# Nanobody designs against an M67 family metallopeptidase

Our target was an M67 family metallopeptidase from Gemmatimonadota: MRIPASAFELIRGETERAYPHECCGALLGRLRDGAAREVVRVVPLANARASERERRYLIEPGTIRALDEQARADGLEILGFYHSHPEHAPLPSAFDGEHAWPWYTYLIVAVRNGVAGEARAWVLAGDRTRFQAEELVILQEAT

We began with this nanobody, numbered sequentially rather than by an antibody scheme: EVQLVESGGGLVQAGGSLRLSCVASGITDGLYNAAWYRQPPGNERDWVATIILQRTQYADSVKGRFTVSRDNAKNTLYLQMNSLEPEDTATYYCWDYERKIWGQGTLVTVSS

All the structures and outcomes came from computation, and none was measured at the bench.

## L53F and Q54R

With L53F and Q54R in CDR2, predicted affinity stayed about where it was. The binder's Leu53 had rested against the target's Arg65, Asp68 and Trp101, and phenylalanine exchanged Trp101 for Ile64 and Tyr104. Next door, Gln54 had touched the target's Arg72. Arginine added a salt bridge to Asp68 but put a positive charge beside Arg72, so gains and costs may have cancelled. The starting sequence remained our working design.

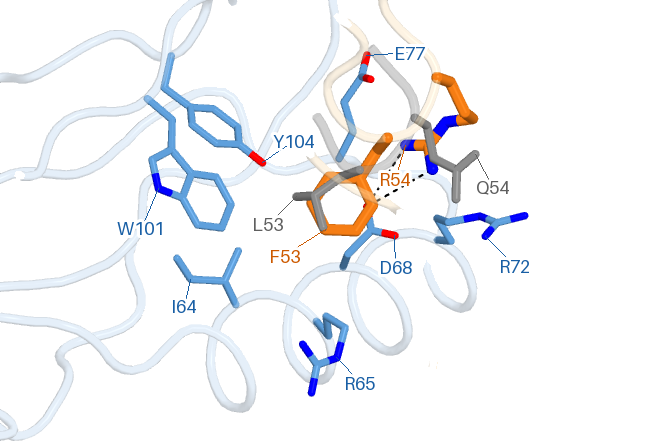
L53F and Q54R near the target's Arg65, Asp68 and Arg72, with old side chains gray, new ones orange and target residues blue. Throughout, dashed lines are the polar contacts of just the one model drawn; a bond that most other predictions lack is treated as absent in the text.

## Y32F, N33D and L53Y

What Y32F, N33D and L53Y did to predicted binding was weaken it severely. In CDR1, Tyr32 had leaned on the target's Arg65 and Asn33 on its Trp101, while Leu53 in CDR2 touched both. The variant could not be placed reliably, so we had no new contacts to explain the loss, and we set it aside.

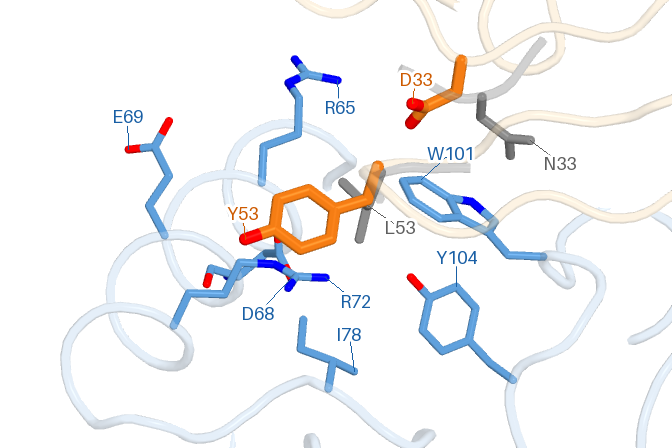
L53Y and N33D laid onto the earlier design's pose, near the target's Arg65, Asp68 and Trp101.

## Y32D

The modelled interaction of the Y32D variant lost strength against the working design. Aspartate replaced tyrosine's packing against the target's Arg65 with a salt bridge. Elsewhere, though, the binder's Ile52 came away from the target's Trp101 and Pro102, and Leu53 also left Trp101. Perhaps the charge pair could not repay that lost hydrophobic contact.

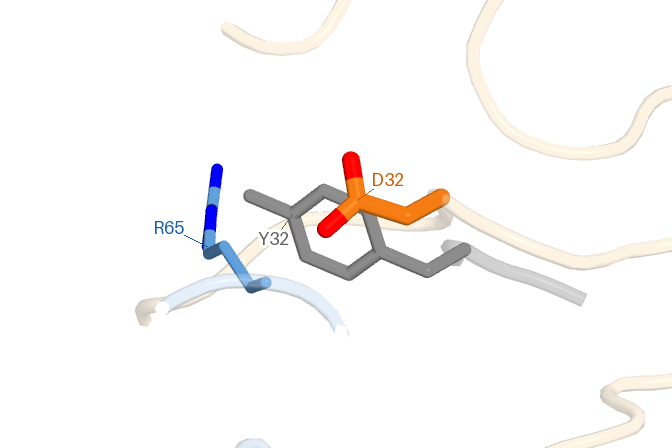
Y32D beside the target's Arg65.

## L53T and R55K

The prediction flagged L53T with R55K as making little difference to affinity, and neither was kept. The short threonine gave up leucine's packing and only grazed the target's Ile64, Asp68 and Tyr104. Lysine preserved arginine's salt bridge to the target's Glu77 and its contact with Trp103, and also reached the target's Leu31. New hydrogen bonds from CDR1 to the target's Gly62 and Arg65 may have offset the lost packing.

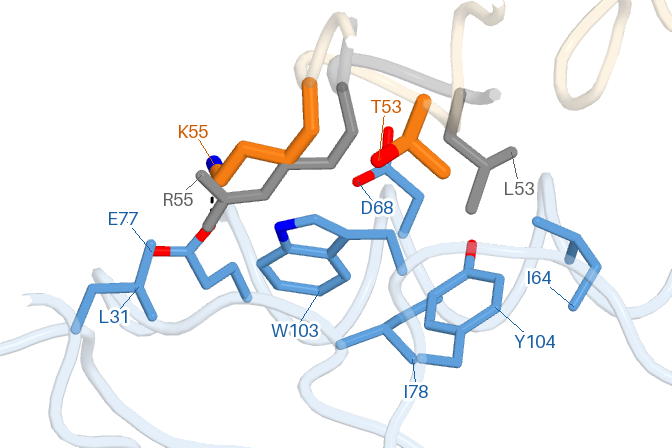
R55K and L53T with the target's Asp68, Glu77, Trp103 and Tyr104.

## D29Q, Q54D and R55N

As long as D29Q, Q54D and R55N were included, the binder was expected to underperform the working design. Position 29 went from a salt bridge with the target's Arg65 to a hydrogen bond. Asn55 still touched the target's Trp103 but lost the bridge to Glu77, and the binder's Leu53 slipped off Trp101. Asp54 gained a salt bridge to the target's Arg72, apparently too little compensation.

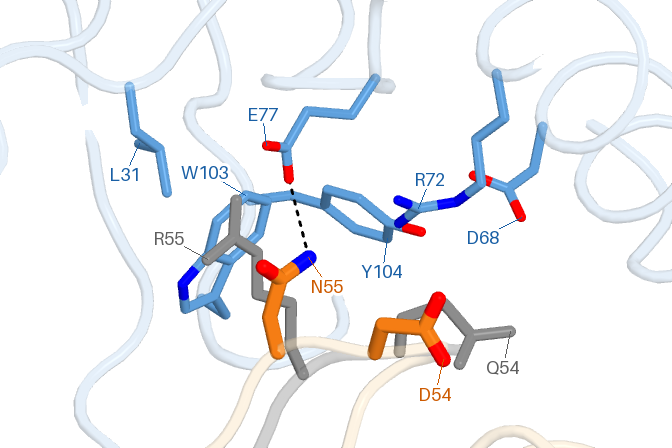
R55N and Q54D with the target's Arg72, Glu77 and Trp103.

## N33A

Our note on N33A, from the prediction, read: probably a better binder. Alanine touched the target's Trp101, as asparagine had, and Tyr97 in CDR3 picked up the target's Pro102. A methyl group plausibly suited the tryptophan ring better than an amide, which is costly to bury without hydrogen-bond partners. We carried N33A forward in the working design.

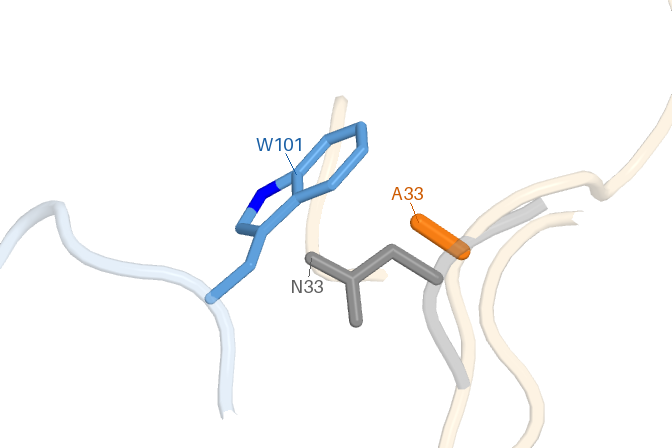
N33A beside the target's Trp101.

## Y97W

With Y97W, predicted affinity for the target decreased. The binder's Tyr97 had touched the target's Pro102 and Arg128, but tryptophan held only Arg128. The framework's Trp47 also lost its hydrogen bond to the backbone of the target's Gly126, suggesting that the larger ring disturbed the fit against this loop.

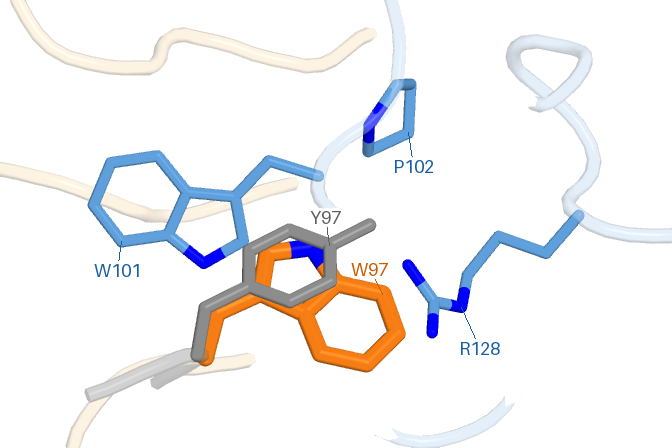
Y97W with the target's Trp101, Pro102 and Arg128.

## E98T

What E98T did to computed binding was leave it much as it was. In CDR3, threonine kept glutamate's contact with the target's Pro61 but gave up the salt bridge to Arg65, and the binder's Leu53 also lost touch with that arginine. The bridge therefore seemed dispensable, although the working design retained Glu98.

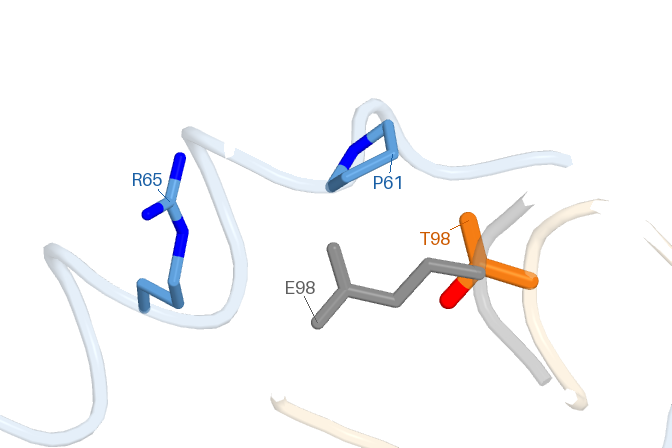
E98T with the target's Pro61 and Arg65.

## L53Q and Y97G

The predicted interaction of the variant carrying L53Q and Y97G lost a great deal of strength. Glutamine put a polar amide where leucine had met the target's Arg65, Asp68 and Trp101, and glycine removed the ring that had touched its Pro102 and Arg128. Either could have hurt, but no trustworthy structure emerged to show us how.

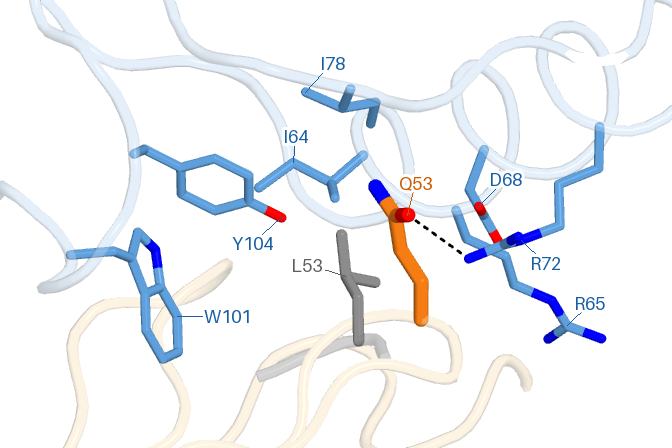
L53Q near the target's Arg65, Asp68 and Trp101.

## L53N

L53N alone was flagged for a predicted loss of affinity. Asparagine traded leucine's packing, including that on the target's Trp101, for hydrogen bonds to its Asp68 and Arg72. CDR1 gained hydrogen bonds too, while the binder's Glu98 left the target's Pro61. Such bonds must compete with water, which may be why they did not make up the difference.

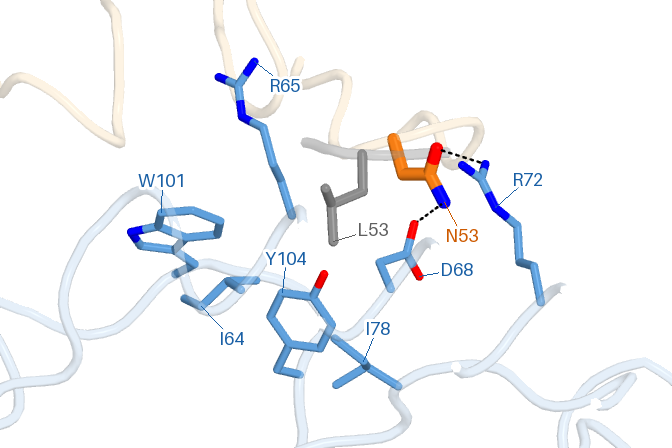
L53N with the target's Asp68, Arg72 and Trp101.

## I52M

As long as it carried I52M, the binder was predicted to trail the working design. In CDR2, Ile52 had been lying against the target's Trp101 and Tyr104. Methionine kept Trp101 and reached Pro102 but lost Tyr104. Both side chains are hydrophobic, so this patch may have preferred a compact, branched shape to a long, flexible one.

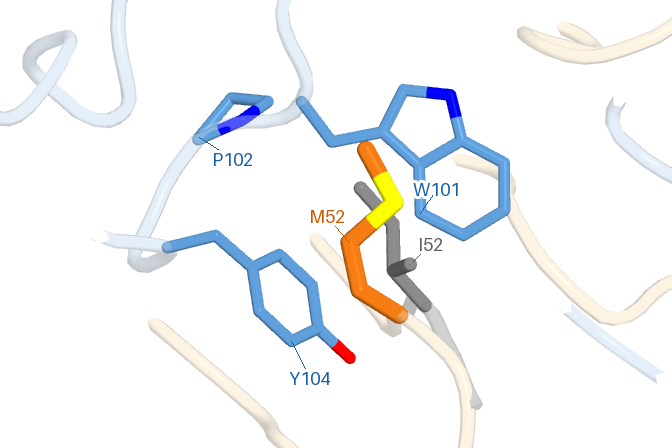
I52M with the target's Trp101, Pro102 and Tyr104.

## Y32D and R55H

For Y32D with R55H, the computed verdict was a better binder, and both joined the working design. Asp32 kept tyrosine's packing against the target's Arg65 and added a salt bridge. His55 stayed against the target's Trp103 and replaced arginine's salt bridge to Glu77 with a hydrogen bond. The binder's Gln54 also bonded to Glu77, and its Tyr97 reached the target's Trp101.

Remember that Y32D alone had been unfavorable. Here it had both His55 and Ala33 for company, so either its effect depended on context or histidine outweighed its cost.

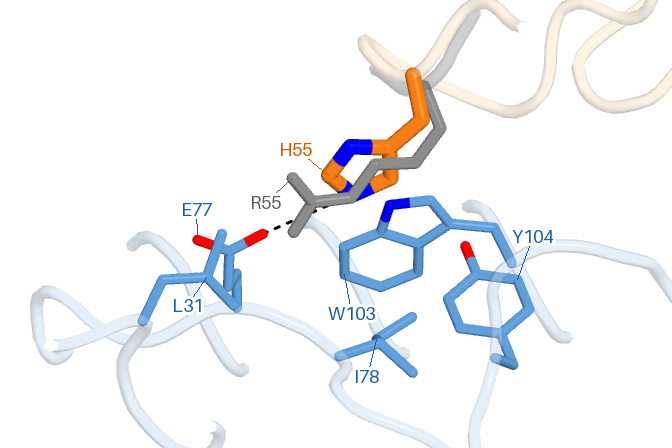
R55H with the target's Glu77, Trp103 and Tyr104.

## I52V, Y97M and E98D

With I52V, Y97M and E98D, predicted affinity increased, and we carried all three forward. Val52 preserved the contacts with the target's Trp101, Pro102 and Tyr104, and Met97 those with Trp101, Pro102 and Arg128. Asp98 still touched the target's Pro61 and Trp101, but its hydrogen bond went to Trp101 rather than the Gly62 backbone.

Around them, the binder's Asp32 reached Trp101, while its Thr50 met Pro102 and bonded to the target's Gly126 backbone. Smaller side chains may have let the surfaces settle closer, though we could not credit any single change.

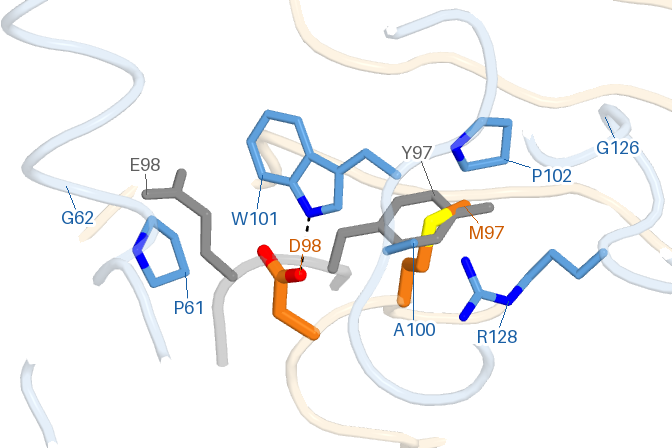
E98D and Y97M with the target's Pro61, Trp101, Pro102 and Arg128.

## V52I and L53I

What V52I and L53I did to modelled binding was weaken it. Ile52 touched the same target residues as valine, while Ile53 kept the target's Trp101 but lost Asp68. The binder's Asp32, Thr50 and Gln57 lost their packing against the target's Trp101, Pro102 and Gly126, respectively. Added bulk or shifted branching may have nudged the surfaces apart.

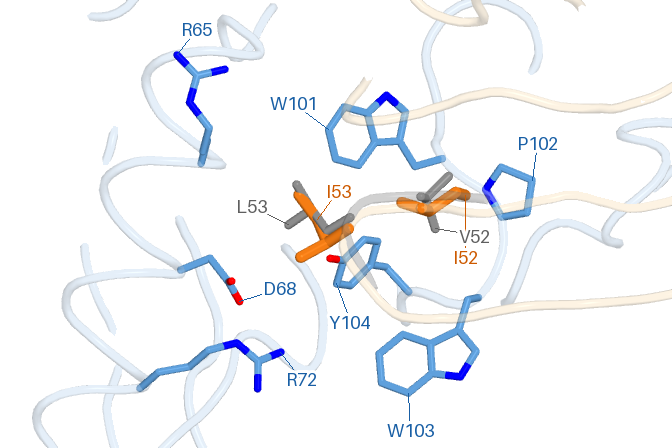
V52I and L53I with the target's Asp68, Trp101, Pro102 and Tyr104.

## V52L and H55I

The computed interaction of the V52L and H55I variant lost strength against the working design. Leucine retained valine's partners, but Ile55 held only the target's Trp103, where histidine had by now also touched Tyr104. Again the binder's Asp32 left Trp101, and its Thr50 lost both Pro102 and the hydrogen bond to Gly126. Crowding at position 52 was a plausible cause, though it was not isolated.

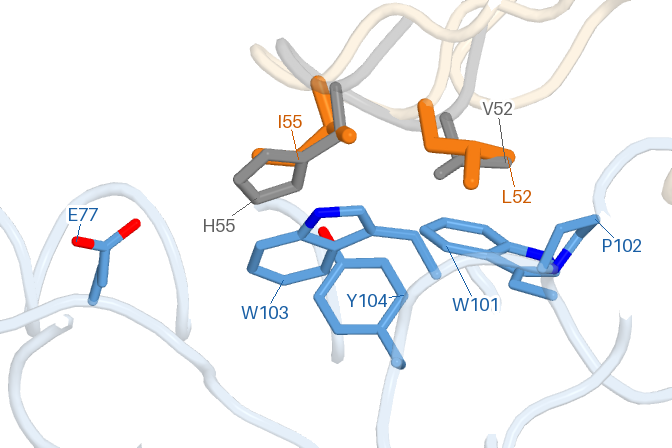
V52L and H55I with the target's Trp101, Trp103 and Tyr104.

## Y32D, N33A, I52V, R55H, Y97M and E98D together

The best design carried these six changes and was predicted to bind far better than the starting nanobody, with a confidently modelled interface.

Its sequence was: EVQLVESGGGLVQAGGSLRLSCVASGITDGLDAAAWYRQPPGNERDWVATIVLQHTQYADSVKGRFTVSRDNAKNTLYLQMNSLEPEDTATYYCWDMDRKIWGQGTLVTVSS

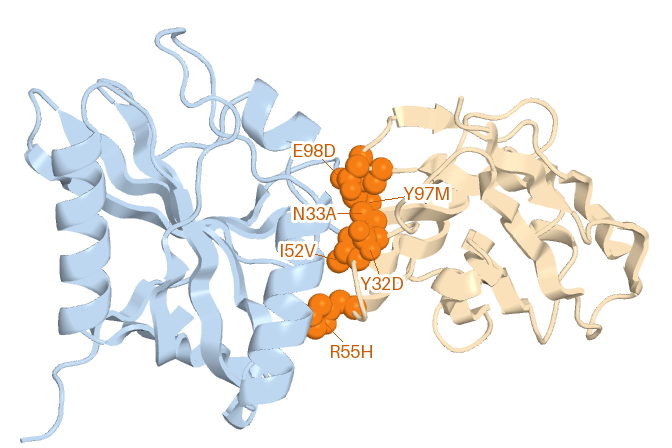
The whole final complex, with the target pale blue, the binder pale orange and side chains that differ from the start as orange spheres.

So what did this target want? The predictions favored a close fit around its loop from Trp101 to Tyr104, with binder positions 32, 33, 52, 53, 97 and 98 all touching Trp101. The binder's Trp47 and Thr50 held the target's Gly126 backbone alongside.

On the binder, the clearest preference was for a small, nonpolar alanine at 33. Leucine at 53 was never bettered, although phenylalanine and threonine were tolerated alongside other changes. In combination, the predictions favored compact valine at 52, histidine at 55 against the target's aromatic rings, flexible methionine at 97, and aspartates at 32 and 98 to engage the target's Arg65 and Trp101.

They argued against long side chains at 52, amides at 53 and tryptophan at 97, and against buying a salt bridge or hydrogen bond at the price of packing around the target's Trp101.